# Side-chain recognition between a minibinder and an ABM domain

The starting design was a 63-residue minibinder that set its strands, helices and loops against an ABM domain-containing protein from Pseudomonadota.

Target sequence: MYVVTVEFVIKPSHLVAFLDAILENAESSLKEEPDCVHFDVCQSHEQPTHFFLYELYNSEMAFQEHLESKHYLEFIQTVGDWVESKEVKVWQRC

Starting binder: QNYRIIEAEFEWEGRPATIPYRLFRDGSAAPASERVERLLENSSERFRDLAEGGLRRRLRELQ

This is the structural model for those sequences.
Amino acid sequence: MYVVTVEFVIKPSHLVAFLDAILENAESSLKEEPDCVHFDVCQSHEQPTHFFLYELYNSEMAFQEHLESKHYLEFIQTVGDWVESKEVKVWQRC
Amino acid sequence: QNYRIIEAEFEWEGRPATIPYRLFRDGSAAPASERVERLLENSSERFRDLAEGGLRRRLRELQ
Repeated sequence: MYVVTVEFVIKPSHLVAFLDAILENAESSLKEEPDCVHFDVCQSHEQPTHFFLYELYNSEMAFQEHLESKHYLEFIQTVGDWVESKEVKVWQRC
Repeated sequence: QNYRIIEAEFEWEGRPATIPYRLFRDGSAAPASERVERLLENSSERFRDLAEGGLRRRLRELQ
């Protein structure tokens, strides 16, 4: 199973707007992508501007399809100016 | 129920931060949504205290 982790640092002036957008993106991913198996959105307790995503896909191709989806592209366009940093890592689930 | 949206403004790590609240006609306020309520509940005491301070300042300004 293909694992993706994402860390976002978000401008404090747009925390709630970002939270709304990322939760909508997570919901759409789970509803509209058969090969998106899991999508957790976590926010740091000590640093509310910091988010951690844990995503599971059936394959690398499934993740590529996610990156091409309408809901993902709309999400990126919406939040782009609010993101201070983004780090994406890929893993193999054992 | 009649309300308007107001922004609690404060500083977080040297940067401007905003949290939206509903202001009701009786002068009471509540987080703008269940999602905002959960964000505040799940944040640190320091973040909540700063947001509450921002709300109190905004309420004083609107008197």

The binder's second strand ran along the target loop carrying P12 and S13, while W12, on its first strand, lay against target P12 and P48. Its first helix covered V16, L19, D20 and L23 on a target helix. The following binder loop met target H45 and E46, and F47, in the binder's second helix, touched target L15 and P48.

All structures and changes in binding were predicted by computation, and none was checked by experiment. Each variant was made from, and compared with, the best design so far, called the incumbent.

## 1. N42L

N42L left predicted binding about the same and was not kept. This first-helix position hydrogen-bonded to target H45 through its backbone, which leucine did just as asparagine had.

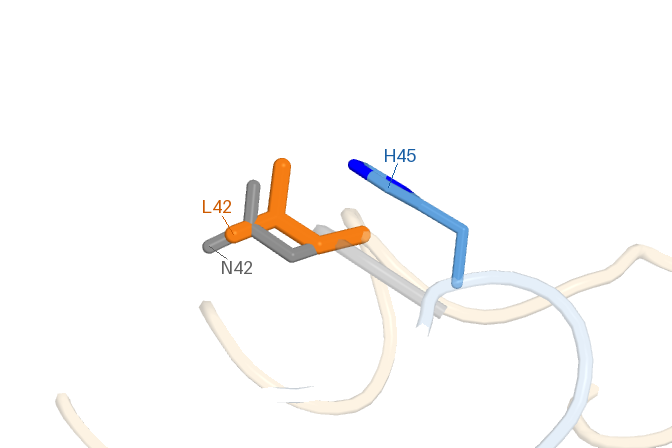
N42L beside target H45, with the old side chain in gray, the new one in orange and target residues in blue. Here and below, any dashes link polar atoms that lie close in one sampled model; the text follows the consensus of the predictions, so the two can differ.

## 2. W12L

With W12L, predicted binding was far weaker. Tryptophan had spanned target P12 and P48, and proline rings pack well against aromatic faces. The variant could not be placed reliably on the target, perhaps because leucine offered no such broad, flat surface.

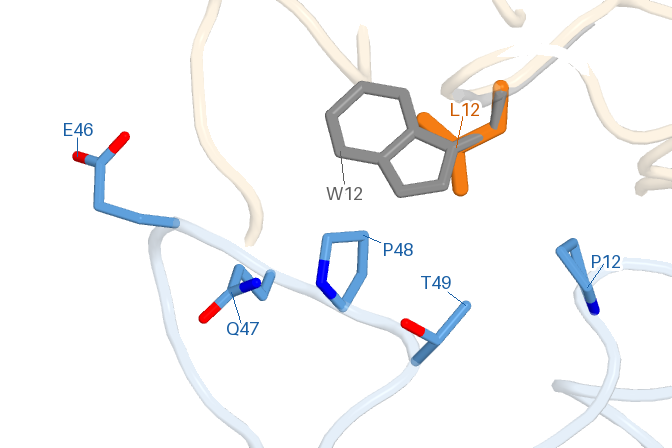
W12L with target P12, E46, Q47, P48 and T49.

## 3. A17S

A17S ranked far lower. The methyl group of this second-strand alanine had rested on target P12, and with serine no dependable binding mode emerged. A hydroxyl may have been costly to bury against a nonpolar ring.

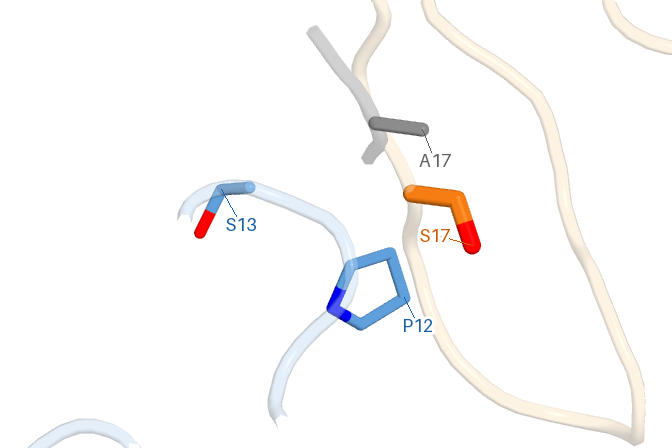
A17S with target P12 and S13.

## 4. R15Q

R15Q brought a predicted gain and became the incumbent. Glutamine preserved the second strand's packing on target P12 and replaced the salt bridge to target E84 with a hydrogen bond. Binder T18 also gained a backbone hydrogen bond to target P12, suggesting that the shorter side chain let the strand settle better against the loop.

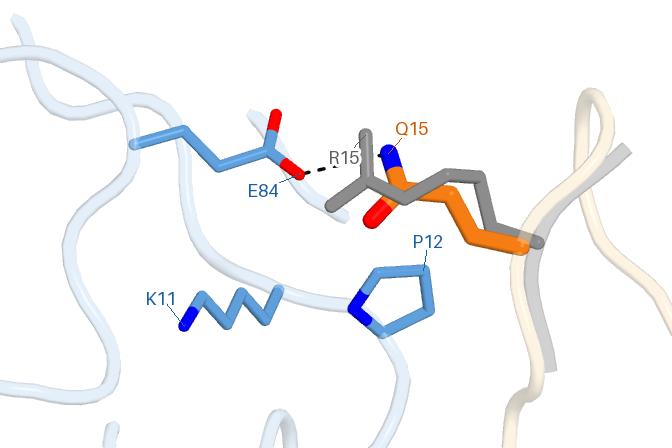
R15Q with target K11, P12 and E84.

## 5. W12Y

Predicted binding was weaker with W12Y. Tyrosine still touched target P12 and P48 and added T49, while binder S43 reached target P48. However, binder T18 lost its new backbone bond, and binder L39 lost a contact with target L15. The smaller aromatic ring appeared to be only a partial substitute for tryptophan.

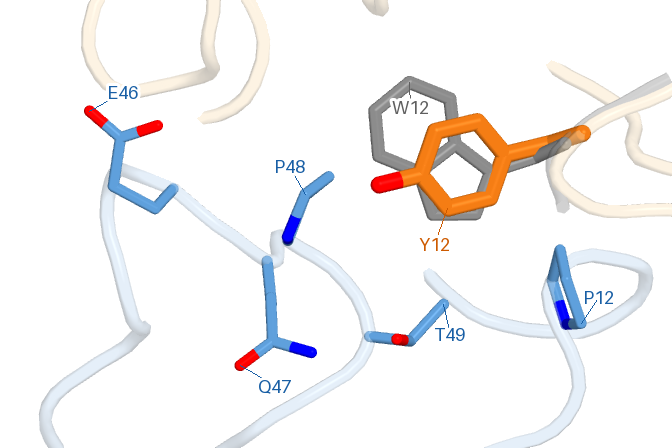
W12Y with target P12, E46, Q47, P48 and T49.

## 6. A17I

A17I produced a large predicted loss. No trustworthy complex was obtained, so the cause can only be inferred: isoleucine, though nonpolar, was probably too bulky for the space between the binder's strand and target P12.

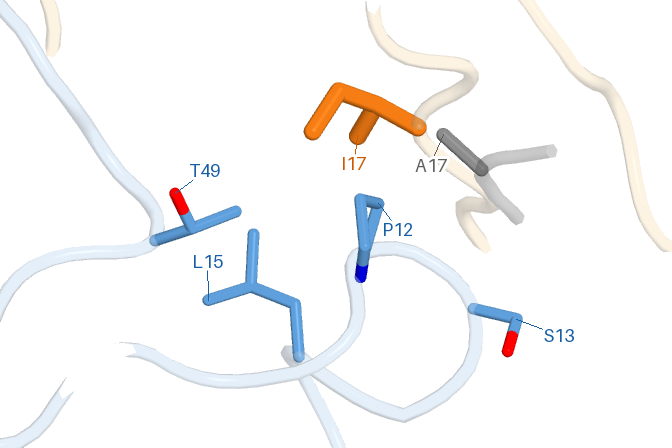
A17I with target P12, S13, L15 and T49.

## 7. A17N

A17N ranked far below the incumbent. Its placement on the target was uncertain. Asparagine is both larger and more polar than alanine, and either property could have spoiled the close fit against target P12.

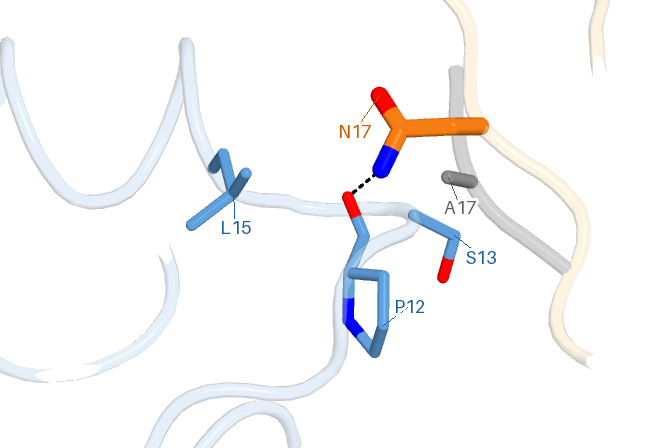
A17N with target P12, S13 and L15.

## 8. R35K

R35K weakened predicted binding. In the first helix, lysine kept the salt bridge to target D20 and the contact with L23, but lacked arginine's packing on target L19 and D20. Since the charge was unchanged, arginine's reach and flat guanidinium group seemed to matter.

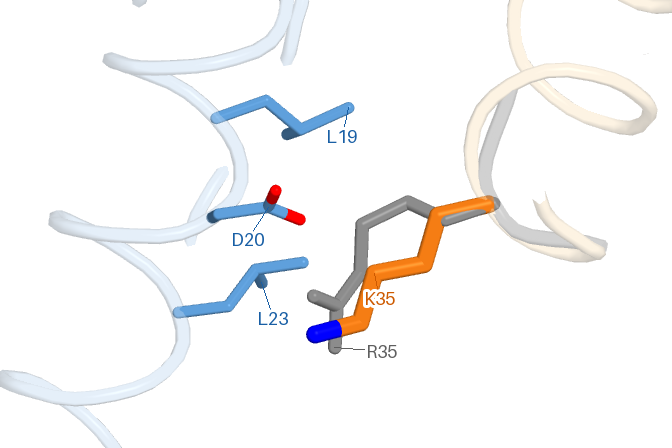
R35K with target L19, D20 and L23.

## 9. P16A

P16A ranked about level with the incumbent and was set aside. Both residues formed the same backbone hydrogen bond with target S13, so the proline ring appeared dispensable at this point in the second strand.

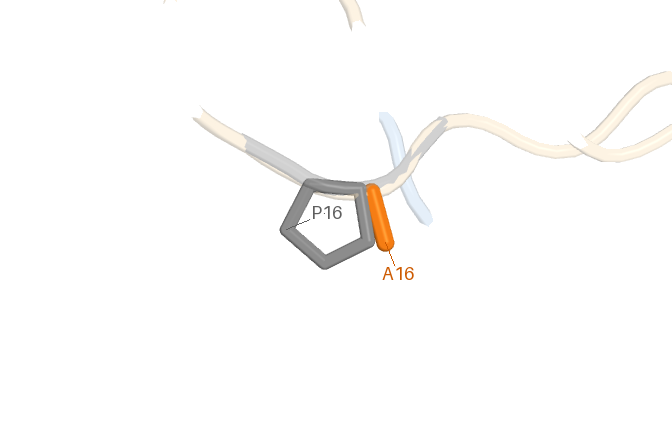
P16A, with no target residue near enough to be drawn.

## 10. S44P

Predicted binding was stronger with S44P, which joined R15Q in the incumbent. This loop position gave up its backbone hydrogen bond with target H45, kept its packing on E46 and gained packing on P48. The added nonpolar contact, possibly helped by a stiffer binder loop, seemed to outweigh the lost bond.

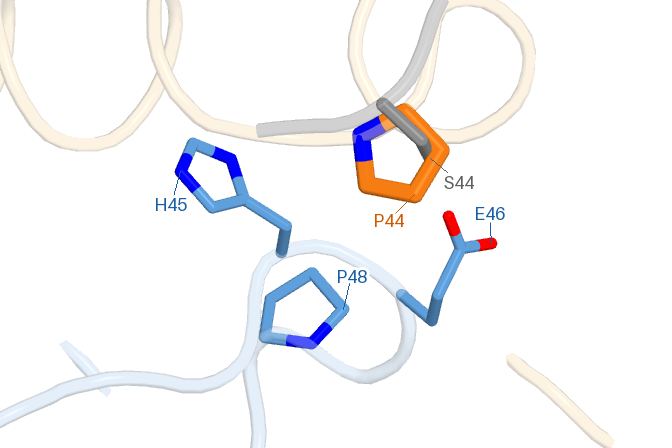
S44P with target H45, E46 and P48.

## 11. A17I

Made this time alongside S44P, A17I again ranked far lower. It still gave no credible arrangement on the target, so the altered binder loop had apparently made no extra room beside target P12.

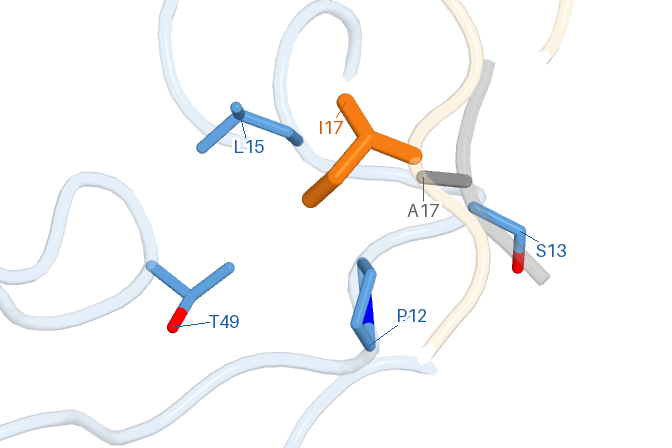
A17I with target P12, S13, L15 and T49.

## 12. F47I

A large predicted loss followed F47I. Phenylalanine had reached from the second helix to target L15 and P48, whereas the variant's position could not be settled. The shorter, branched isoleucine may have been unable to span that patch.

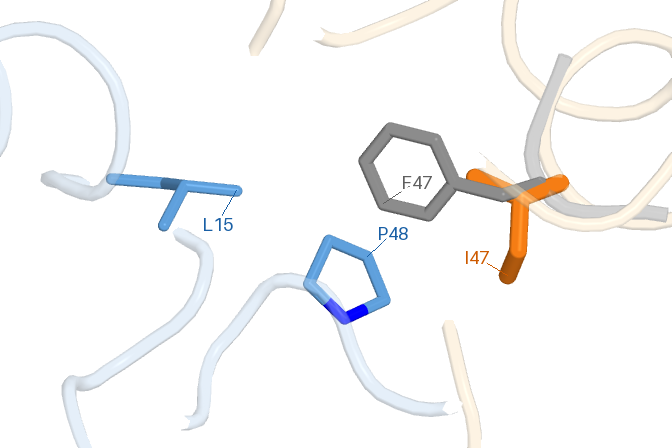
F47I with target L15 and P48.

## 13. Q15M+F47A

Q15M+F47A made predicted binding far weaker. Neither new residue held a stable contact, and the binder shifted. Binder W12 left target P12 and P48, and binder P16 lost its bond to target S13. New contacts from binder E7, T18 and I19 to target H14, S13 and V16, respectively, did not compensate. Removing the aromatic ring was a plausible cause, but neither mutation was tested alone.

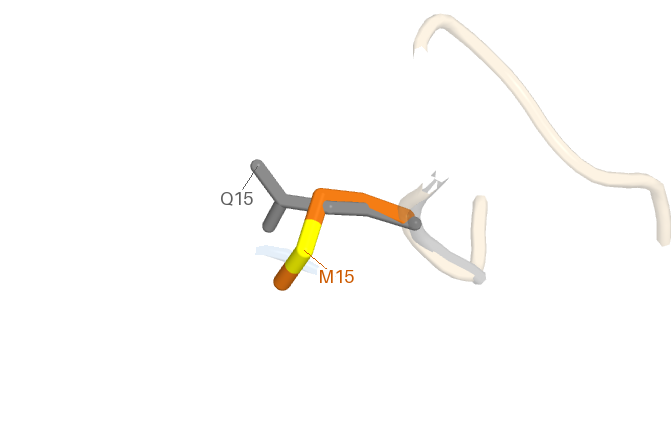
Q15M, with the old binder laid onto the new pose and no target residue near enough to be drawn.

## 14. Q15N+F47Y

Q15N+F47Y ranked far lower. Asparagine stayed on target P12 but lost the hydrogen bond to E84, and tyrosine stayed on target P48 but left L15. Binder L39 and N42 also lost their respective contacts with target Q43 and H45. The shorter amide, the added hydroxyl or both could have been responsible.

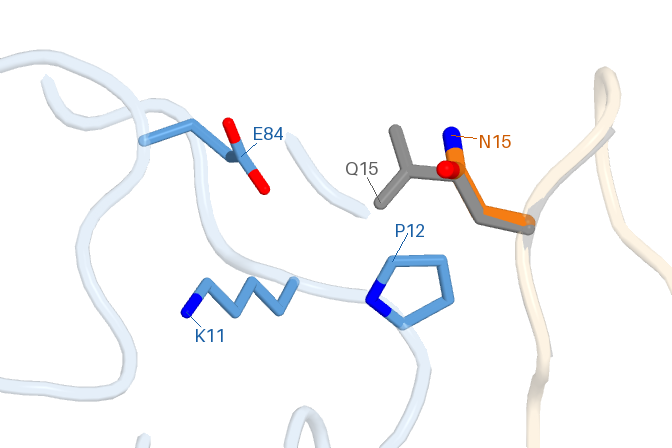
Q15N with target K11, P12 and E84.

## 15. T18A+R58K

T18A+R58K ranked higher, and both mutations were carried forward. In the second strand, alanine kept the backbone bond with target P12 but lost threonine's hydrogen bond to the backbone of target S13. Position 58, in the binder's second helix, had no lasting target contact before or after. The contacts did not explain the gain, and neither mutation could be credited separately.

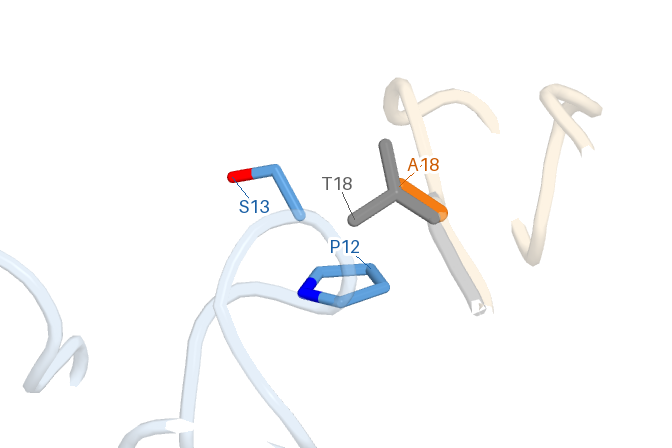
T18A with target P12 and S13.

## 16. L39F

L39F strengthened predicted binding and was kept. From the first helix, leucine had touched target L15 and Q43. Phenylalanine retained both, extended to target L19, P48 and F51, and made a backbone hydrogen bond to Q43. Binder S43 also gained a hydrogen bond to target Q43, while binder E13 lost its bond to target Q47. The larger ring probably filled a mostly nonpolar hollow more completely.

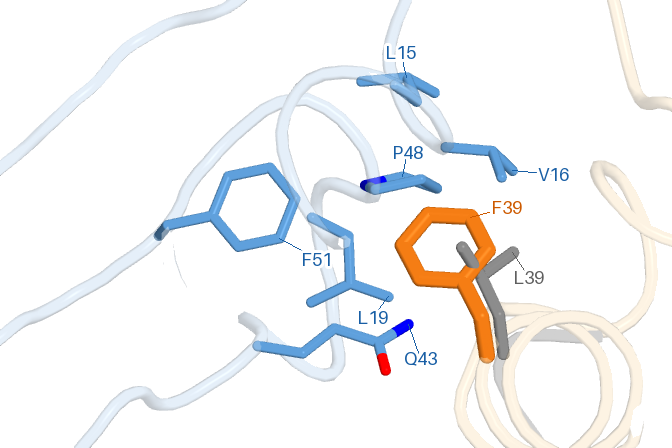
L39F with target L15, V16, L19, Q43, P48 and F51.

## The final design

The best design carried R15Q+T18A+L39F+S44P+R58K. It ranked far higher than the start, and its interface was predicted with confidence.

Final binder: QNYRIIEAEFEWEGQPAAIPYRLFRDGSAAPASERVERFLENSPERFRDLAEGGLRRKLRELQ

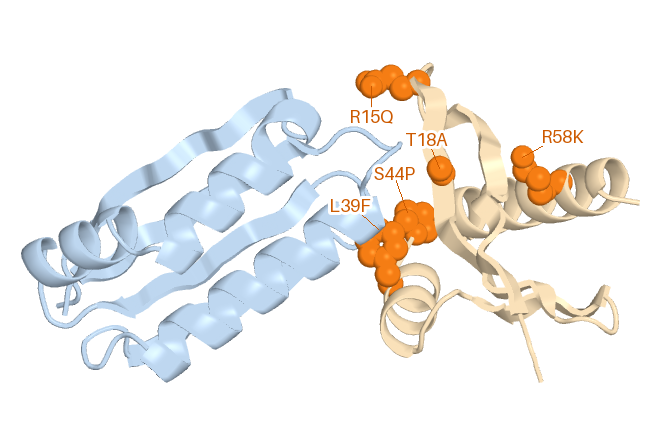
The final complex, with the target in pale blue, the binder in pale orange and side chains that differ from the start as orange spheres.

## What this target wants from a binder

The predictions favored aromatic side chains around target P12, L15 and P48: tryptophan at binder position 12 and phenylalanine at 39 and 47. They also favored a second strand lying close to the target loop, with backbone hydrogen bonds from binder positions 16 and 18 and a small, nonpolar alanine at 17. Around this core, binder Q15 suited target E84, binder R35 offered both charge and packing near target D20, and binder P44 fitted the target loop from H45 to P48.

The changes to avoid, on these predictions, were added bulk or polarity at binder position 17 and aliphatic replacements for the rings at 12 and 47. Even the conservative W12Y and R35K brought predicted losses, suggesting that these positions depended on shape as well as chemical class.